# Changing a minibinder against a DUF4440 protein

The target is a bacterial DUF4440 domain-containing protein.

Target sequence: MKTATAALTALLGASAMALAASPADDQATVARLDTEYQAAVKRNDADGMARILAEPMVLVSGGGQVVTREQLLAEARAKSVTYEQQDEMPGTQVVRVWGDTGVVTALLWLKGVDSGKPFDRKLWFSDTYVRTKDGWKYAFGQVGRVVERDGKPVSP

Starting binder sequence: SEEAEKLLAALQRNFEVEVEFLQEAGATLEELREVGEQAVENYEKMFGGEHPELVERFRRHVEDYLAKVAS

The predicted pose of the binder on its target:
Amino acid sequence: MKTATAALTALLGASAMALAASPADDQATVARLDTEYQAAVKRNDADGMARILAEPMVLVSGGGQVVTREQLLAEARAKSVTYEQQDEMPGTQVVRVWGDTGVVTALLWLKGVDSGKPFDRKLWFSDTYVRTKDGWKYAFGQVGRVVERDGKPVSP
Amino acid sequence: SEEAEKLLAALQRNFEVEVEFLQEAGATLEELREVGEQAVENYEKMFGGEHPELVERFRRHVEDYLAKVAS
Repeated sequence: MKTATAALTALLGASAMALAASPADDQATVARLDTEYQAAVKRNDADGMARILAEPMVLVSGGGQVVTREQLLAEARAKSVTYEQQDEMPGTQVVRVWGDTGVVTALLWLKGVDSGKPFDRKLWFSDTYVRTKDGWKYAFGQVGRVVERDGKPVSP
Repeated sequence: SEEAEKLLAALQRNFEVEVEFLQEAGATLEELREVGEQAVENYEKMFGGEHPELVERFRRHVEDYLAKVAS
């Protein structure tokens, strides 16, 4: 009876902690959303992307060009880019969380065709998620900036 | 506004993460300052009209953060 009561209390305590979001739970949620978002991009699944994208939202290219939420969704619907590869390199995804802000970094392999022009490259990104009343949303993307020294990139 | 505060926090955290990556790759403090200047310039173009205080606060964060990194 006393041993069974203690075990039940421990289980209830663990259940109560599982009901409240923790930093580890938030990290797992943001990691999952990043994986789902990249898969939706690969499939040109605009509805899947729209469920994860915040409003408003922007993506900034390595060259400083701004792409809006509306443009990202329009590109997916038009299938103006098609992907052979749109996958994060294994072991490169890292998620950092500070309260209601999360940042995902990974090395992404992009291969496919963009409006008839082939591409094949790898890039780092840092994508920022924010907690909203409707859950975590992808609010700001930054393709990793390249810093060059002696003609070679200094980048992660 | 609450929306502007969330945007600012997101930009600040993203900048901190980018600095961390570039530091691990061996970027010098001068190179990190150049990245910060580029980020401020971009965000001025994107948000300076509707959110001029946000851009100024972001600039100050860049300066403060890089000063901490240098110490």

All structures and effects here come from a predictive model rather than experiment, so real binding may differ.

## Design 1

Q: Binder Gln38 hydrogen-bonds to target Arg145, which neighboring Ala39 only grazes. What do Q38A and A39F, both in helix 2, do?

A: Computed binding goes down sharply, and the starting design remains the baseline. The binder cannot be placed reliably. Losing the hydrogen bond or crowding the arginine with a ring could be responsible.

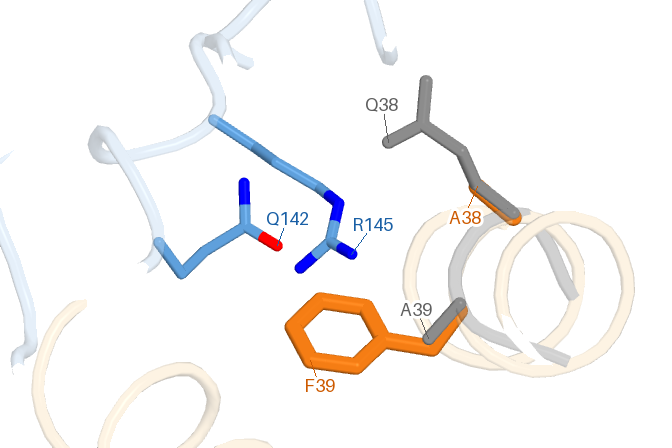
A39F and Q38A, laid onto the earlier design's pose near target Gln142 and Arg145, with old side chains gray, new ones orange and target residues blue. The close-ups each come from a single predicted structure, whose polar contacts are dashed; the text counts only contacts that most of the models share.

## Design 2

Q: Binder Ala25 rests against target Val154 and Ser155, while binder Glu31 touches target Val147 and forms a salt bridge with Arg149. How do A25Y and E31F fare?

A: The pair is predicted to be harmful and is dropped. No dependable pose emerges. Phenylalanine cannot keep the salt bridge, and tyrosine may be too large beside this target loop.

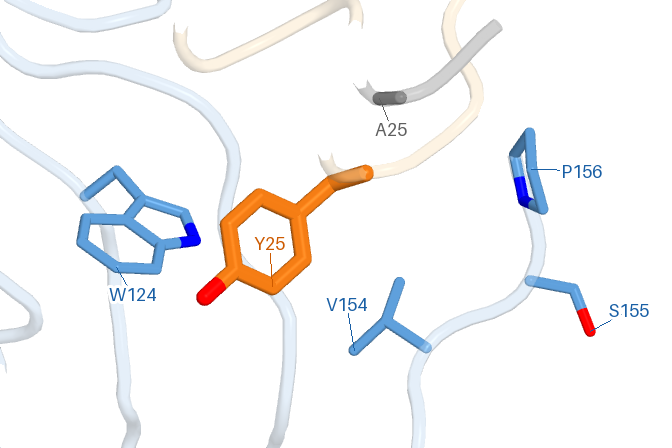
A25Y beside target Trp124, Val154, Ser155 and Pro156.

## Design 3

Q: In binder helix 1, Glu3 has no lasting target contact, while Glu18 pairs with the charge of target Arg145 and hydrogen-bonds to its backbone. What follows from E3K and E18T?

A: They are predicted to destabilize the complex greatly, so the baseline stands. The new contacts are uncertain, but short, neutral threonine probably cannot replace glutamate's hold on the arginine.

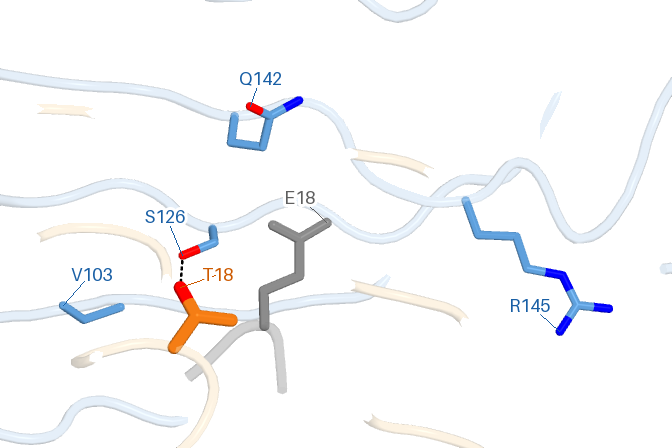
E18T with target Ser126, Gln142 and Arg145.

## Design 4

Q: Binder Lys6 hydrogen-bonds to the backbone of target Arg131, and binder Met46 lies against target Val60 and Val66. What happens with K6F and M46F?

A: Computed binding falls steeply, and neither change is kept. The model finds no convincing arrangement. Phenylalanine cannot donate lysine's hydrogen bond, and its rigid ring may fit the valines less well than flexible methionine.

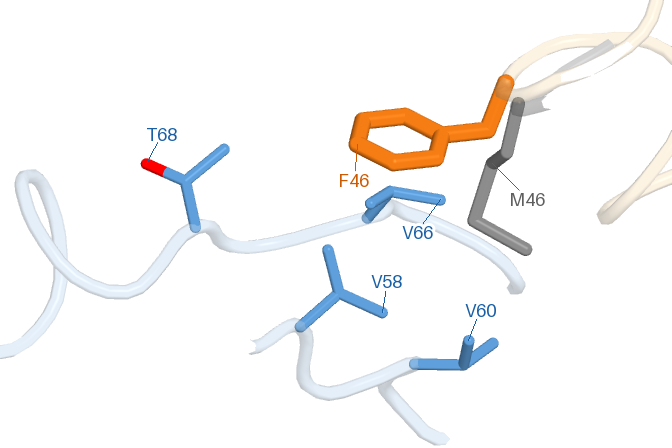
M46F near target Val58, Val60 and Val66.

## Design 5

Q: In helix 1, binder Glu20 forms a salt bridge with target Arg96, and binder Phe21 sits against target Thr105 and Trp124. What do E20A and F21Y bring?

A: Computed binding goes up substantially, making this the baseline. Ala20 has no steady partner, while Tyr21 meets target Trp124, Gly144 and Pro156. Binder Lys6 also gains a salt bridge to target Asp100, and binder Ala10 reaches target Thr101. Tyrosine's polar tip may suit the nearby loops, though either change could drive the gain.

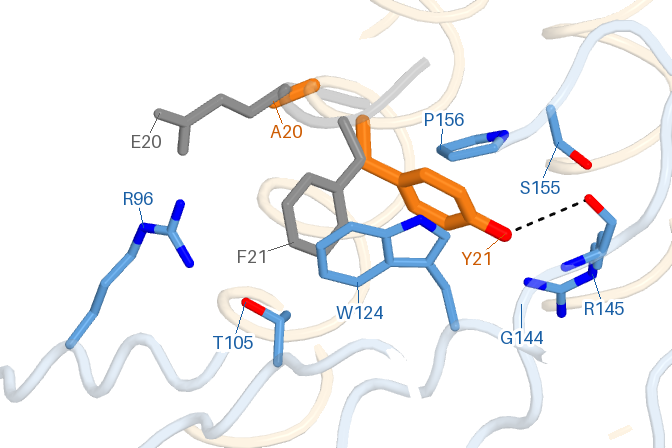
F21Y and E20A with target Arg96, Trp124, Gly144 and Pro156.

## Design 6

Q: Binder Tyr21 now touches target Trp124, Gly144 and Pro156, and binder Asn42 touches target Val60. How do Y21W and N42T compare?

A: They are predicted to be very harmful and are discarded. Trp21 keeps target Trp124 but trades the loop contacts for Thr105, Phe125 and Ser126, while binder Thr42 still meets Val60. Binder Ala10 and Met46 lose target Thr101 and Phe140, respectively. The larger ring may disturb how the helices sit.

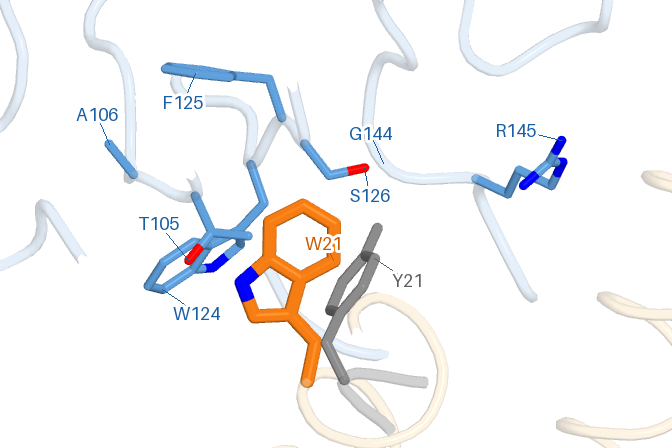
Y21W among target Thr105, Trp124, Phe125 and Ser126.

## Design 7

Q: Binder Val17 nestles against target strand residues Arg96, Trp98 and Val103, and binder Asn42 contacts target Val60. What is the effect of V17W and N42H?

A: A large loss of stability is predicted, leaving the baseline in place. No trustworthy pose results. Tryptophan plausibly overfills valine's space, though histidine may contribute.

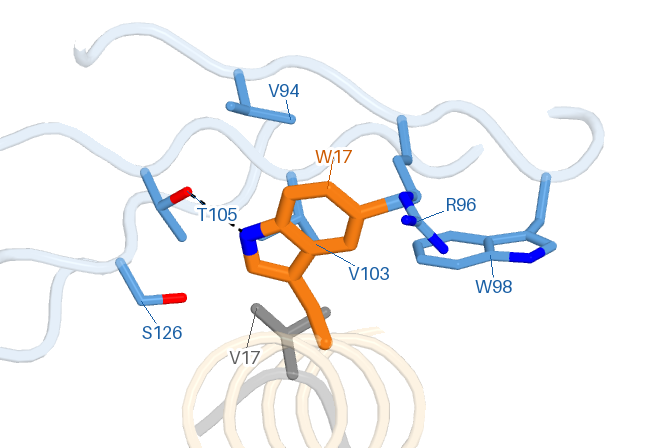
V17W facing target Arg96, Trp98 and Val103.

## Design 8

Q: V17I and V35L each add one carbon to the binder, where Val17 meets target Arg96, Trp98 and Val103, and Val35 meets target Arg145. How does the complex respond?

A: Computed binding drops markedly, so both valines stay. The binder's placement is unresolved. One or both sites may have little room for even modest growth.

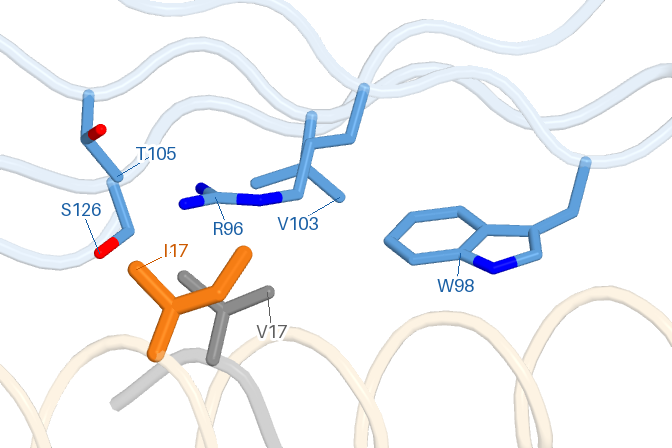
V17I near target Arg96, Trp98 and Val103.

## Design 9

Q: In helix 2, binder Val35 touches target Arg145, and binder Met46 now lies on target Val58 and Phe140. What do V35L and M46E do?

A: Together they are predicted to be strongly harmful and are not retained. Leu35 has no steady contact, Glu46 keeps only Val58, and binder Ala10 loses target Thr101. A charge beside nonpolar side chains is probably costly, as may be the lost arginine contact.

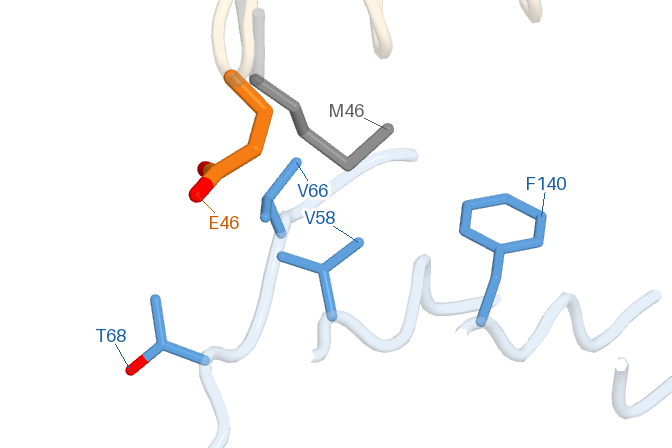
M46E with target Val58, Val66 and Phe140.

## Design 10

Q: Binder Ala25 touches target Ser155, and binder Glu31 contacts target Val147 while pairing with Arg149. What comes of A25H and E31W?

A: Computed binding goes far down, and the baseline holds. Without a reliable pose, the likely explanation is chemical: the salt bridge is removed, and two rings must fit beside the target loop.

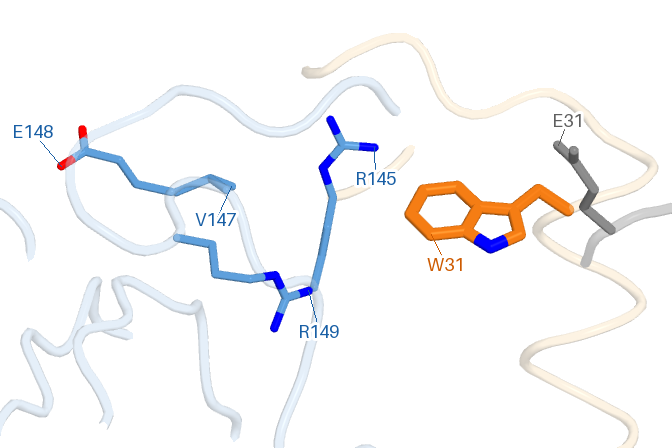
E31W beside target Val147, Glu148 and Arg149.

## Design 11

Q: Binder Arg13 leans on target Trp98 and Thr101. Binder Asn14 hydrogen-bonds to target Ser126 and Thr128 and touches Phe140. How do R13E and N14L fare?

A: They are predicted to destabilize the complex severely and are set aside. The model cannot settle on a pose. Leucine's side chain cannot bond to the two hydroxyls, and the charge reversal may add to the cost.

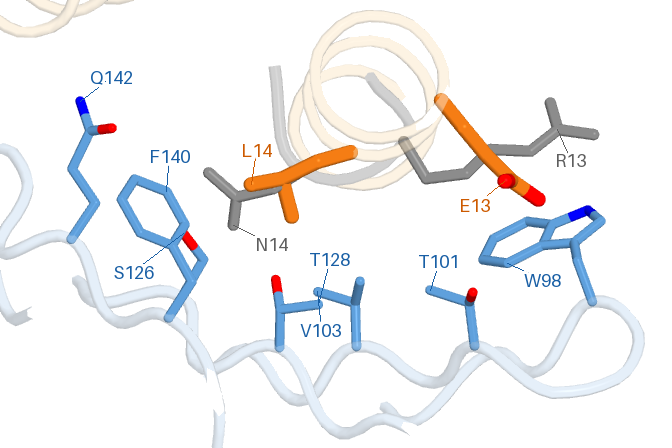
N14L and R13E with target Trp98, Thr101, Ser126 and Thr128.

## Design 12

Q: Binder Tyr21 contacts target Trp124, Gly144 and Pro156, and binder Met46 contacts target Val58 and Phe140. What happens with Y21F and M46L?

A: Computed binding declines sharply, so neither is adopted. Phe21 loses Gly144, and Leu46 moves to target Val66. Binder Lys6 loses its hydrogen bond to target Arg131, and binder Ala10 leaves target Thr101. This suggests a role for the tyrosine hydroxyl, but the accompanying M46L prevents a clean test.

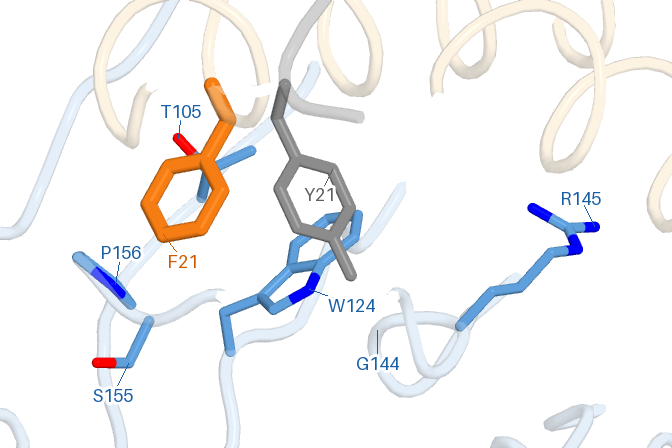
Y21F near target Trp124, Gly144 and Pro156.

## Design 13

Q: Binder Val17 rests on target Arg96, Trp98 and Val103, and binder Glu18 forms a salt bridge with target Arg145. What do V17L and E18N do?

A: The prediction is that they are very harmful, and the baseline stays. The bound arrangement is unclear. Asparagine lacks the charge for the bridge, and leucine may fit poorly in valine's place.

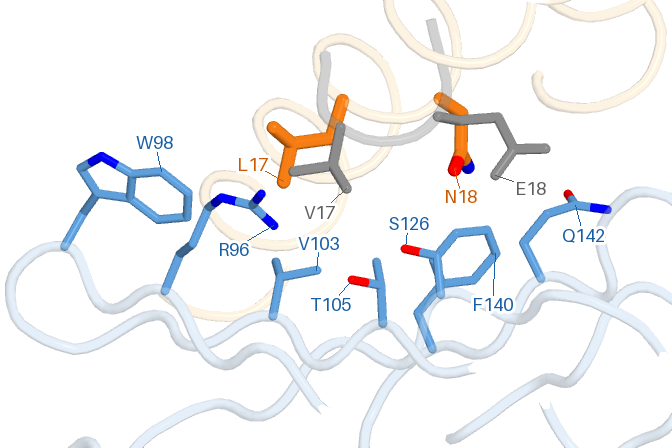
V17L and E18N with target Arg96, Trp98, Val103 and Gln142.

## Design 14

Q: Binder Asn14 bonds to target Ser126 and Thr128 and touches Phe140, while binder Ala25 meets target Ser155. What follows from N14L and A25R?

A: The complex is predicted to be far less stable, and both changes are dropped. The binder shifts: Leu14 touches target Val103, Arg25 finds no steady partner, and binder Glu2 reaches target Thr132 and Lys133. Binder Lys6, Leu11 and Arg13 lose contacts. Asparagine's hydrogen bonds may help keep helix 1 in register.

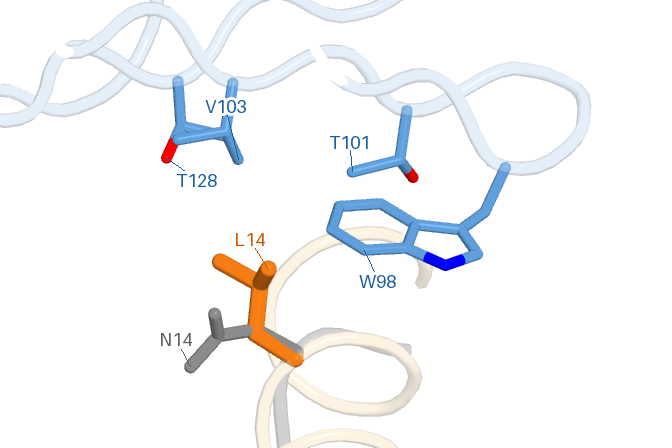
N14L, with the old binder laid onto the new pose, near target Trp98, Thr101, Val103 and Thr128.

## Design 15

Q: Binder Val35 contacts target Arg145, and binder Met46 contacts target Val58 and Phe140. How do V35N and M46Q compare?

A: They are predicted to be helpful, and this becomes the baseline. Asn35 keeps Arg145, which binder Leu22 now also touches, and Gln46 keeps Val58. Binder Val17 and Asn42 lose target Arg96 and Val60, respectively. Neutral amides may suit partly exposed sites, but the contacts do not clearly explain the gain.

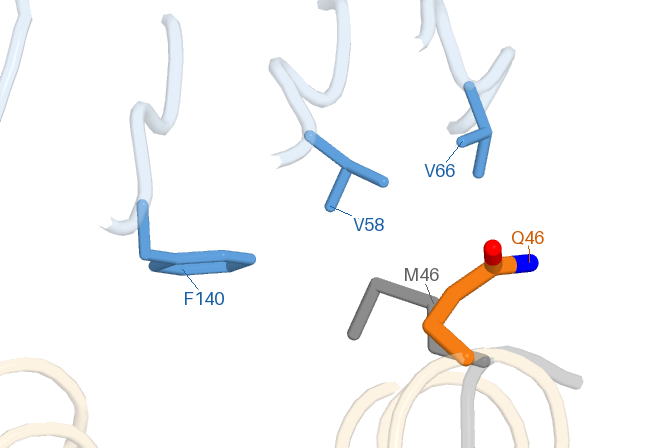
M46Q beside target Val58, Val66 and Phe140.

## Design 16

Q: Thr28, in the binder's loop, just brushes target Arg149. Binder Glu31 pairs with that arginine and touches target Val147. What do T28Q and E31Y do?

A: Computed binding goes down heavily, and the baseline is unchanged. The pose shifts, and neither new side chain holds a contact. Binder Glu18 and Leu22 stop resting on target Arg145, and binder Tyr21 loses target Pro156. The lost salt bridge may have anchored this end of the interface.

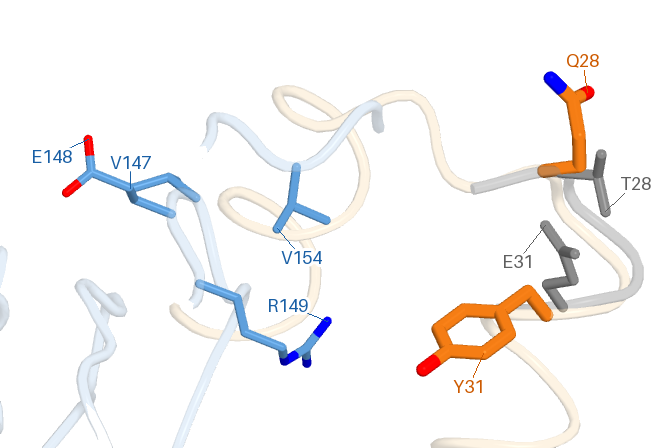
E31Y and T28Q near target Val147, Arg149 and Val154.

## What this target wants

The best design carries E20A, F21Y, V35N and M46Q. Its computed binding is far above the start's, and its interface is predicted with confidence.

Final sequence: SEEAEKLLAALQRNFEVEVAYLQEAGATLEELRENGEQAVENYEKQFGGEHPELVERFRRHVEDYLAKVAS

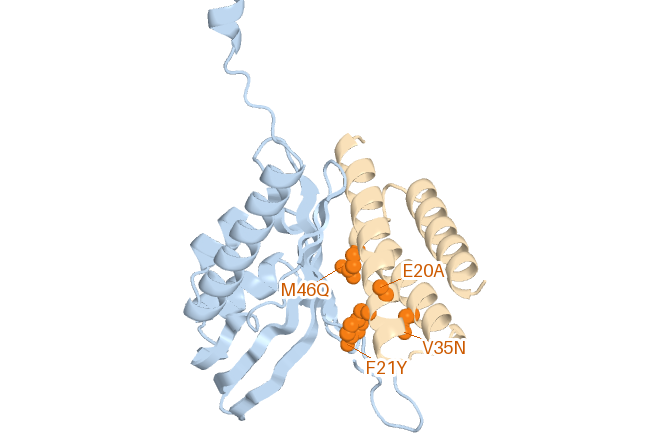
The final complex, with the target pale blue, the binder pale orange and side chains that differ from the start as orange spheres.

Every design pairs two changes, so preferences at single positions are inferences. Along binder helix 1, the predictions favor Lys6 beside target Asp100 and Arg131, Asn14 bonding to target Ser126 and Thr128, and compact Val17 on target Val103. They also favor binder Tyr21, together with Ala20, with its ring against target Trp124, Gly144 and Pro156.

Around target Arg145 they favor the polar binder residues Glu18, Asn35 and Gln38. Farther along that loop, they favor acidic binder Glu31 opposite target Arg149 and small binder Ala25 against target Ser155. At binder position 46, neutral glutamine on target Val58 is favored in combination with Asn35.

The predictions disfavor designs that enlarge binder positions 17 or 25, put leucine at 14 or 35, swap Tyr21 for another ring, shorten Glu18 to a neutral residue, or replace Glu31 with an aromatic side chain.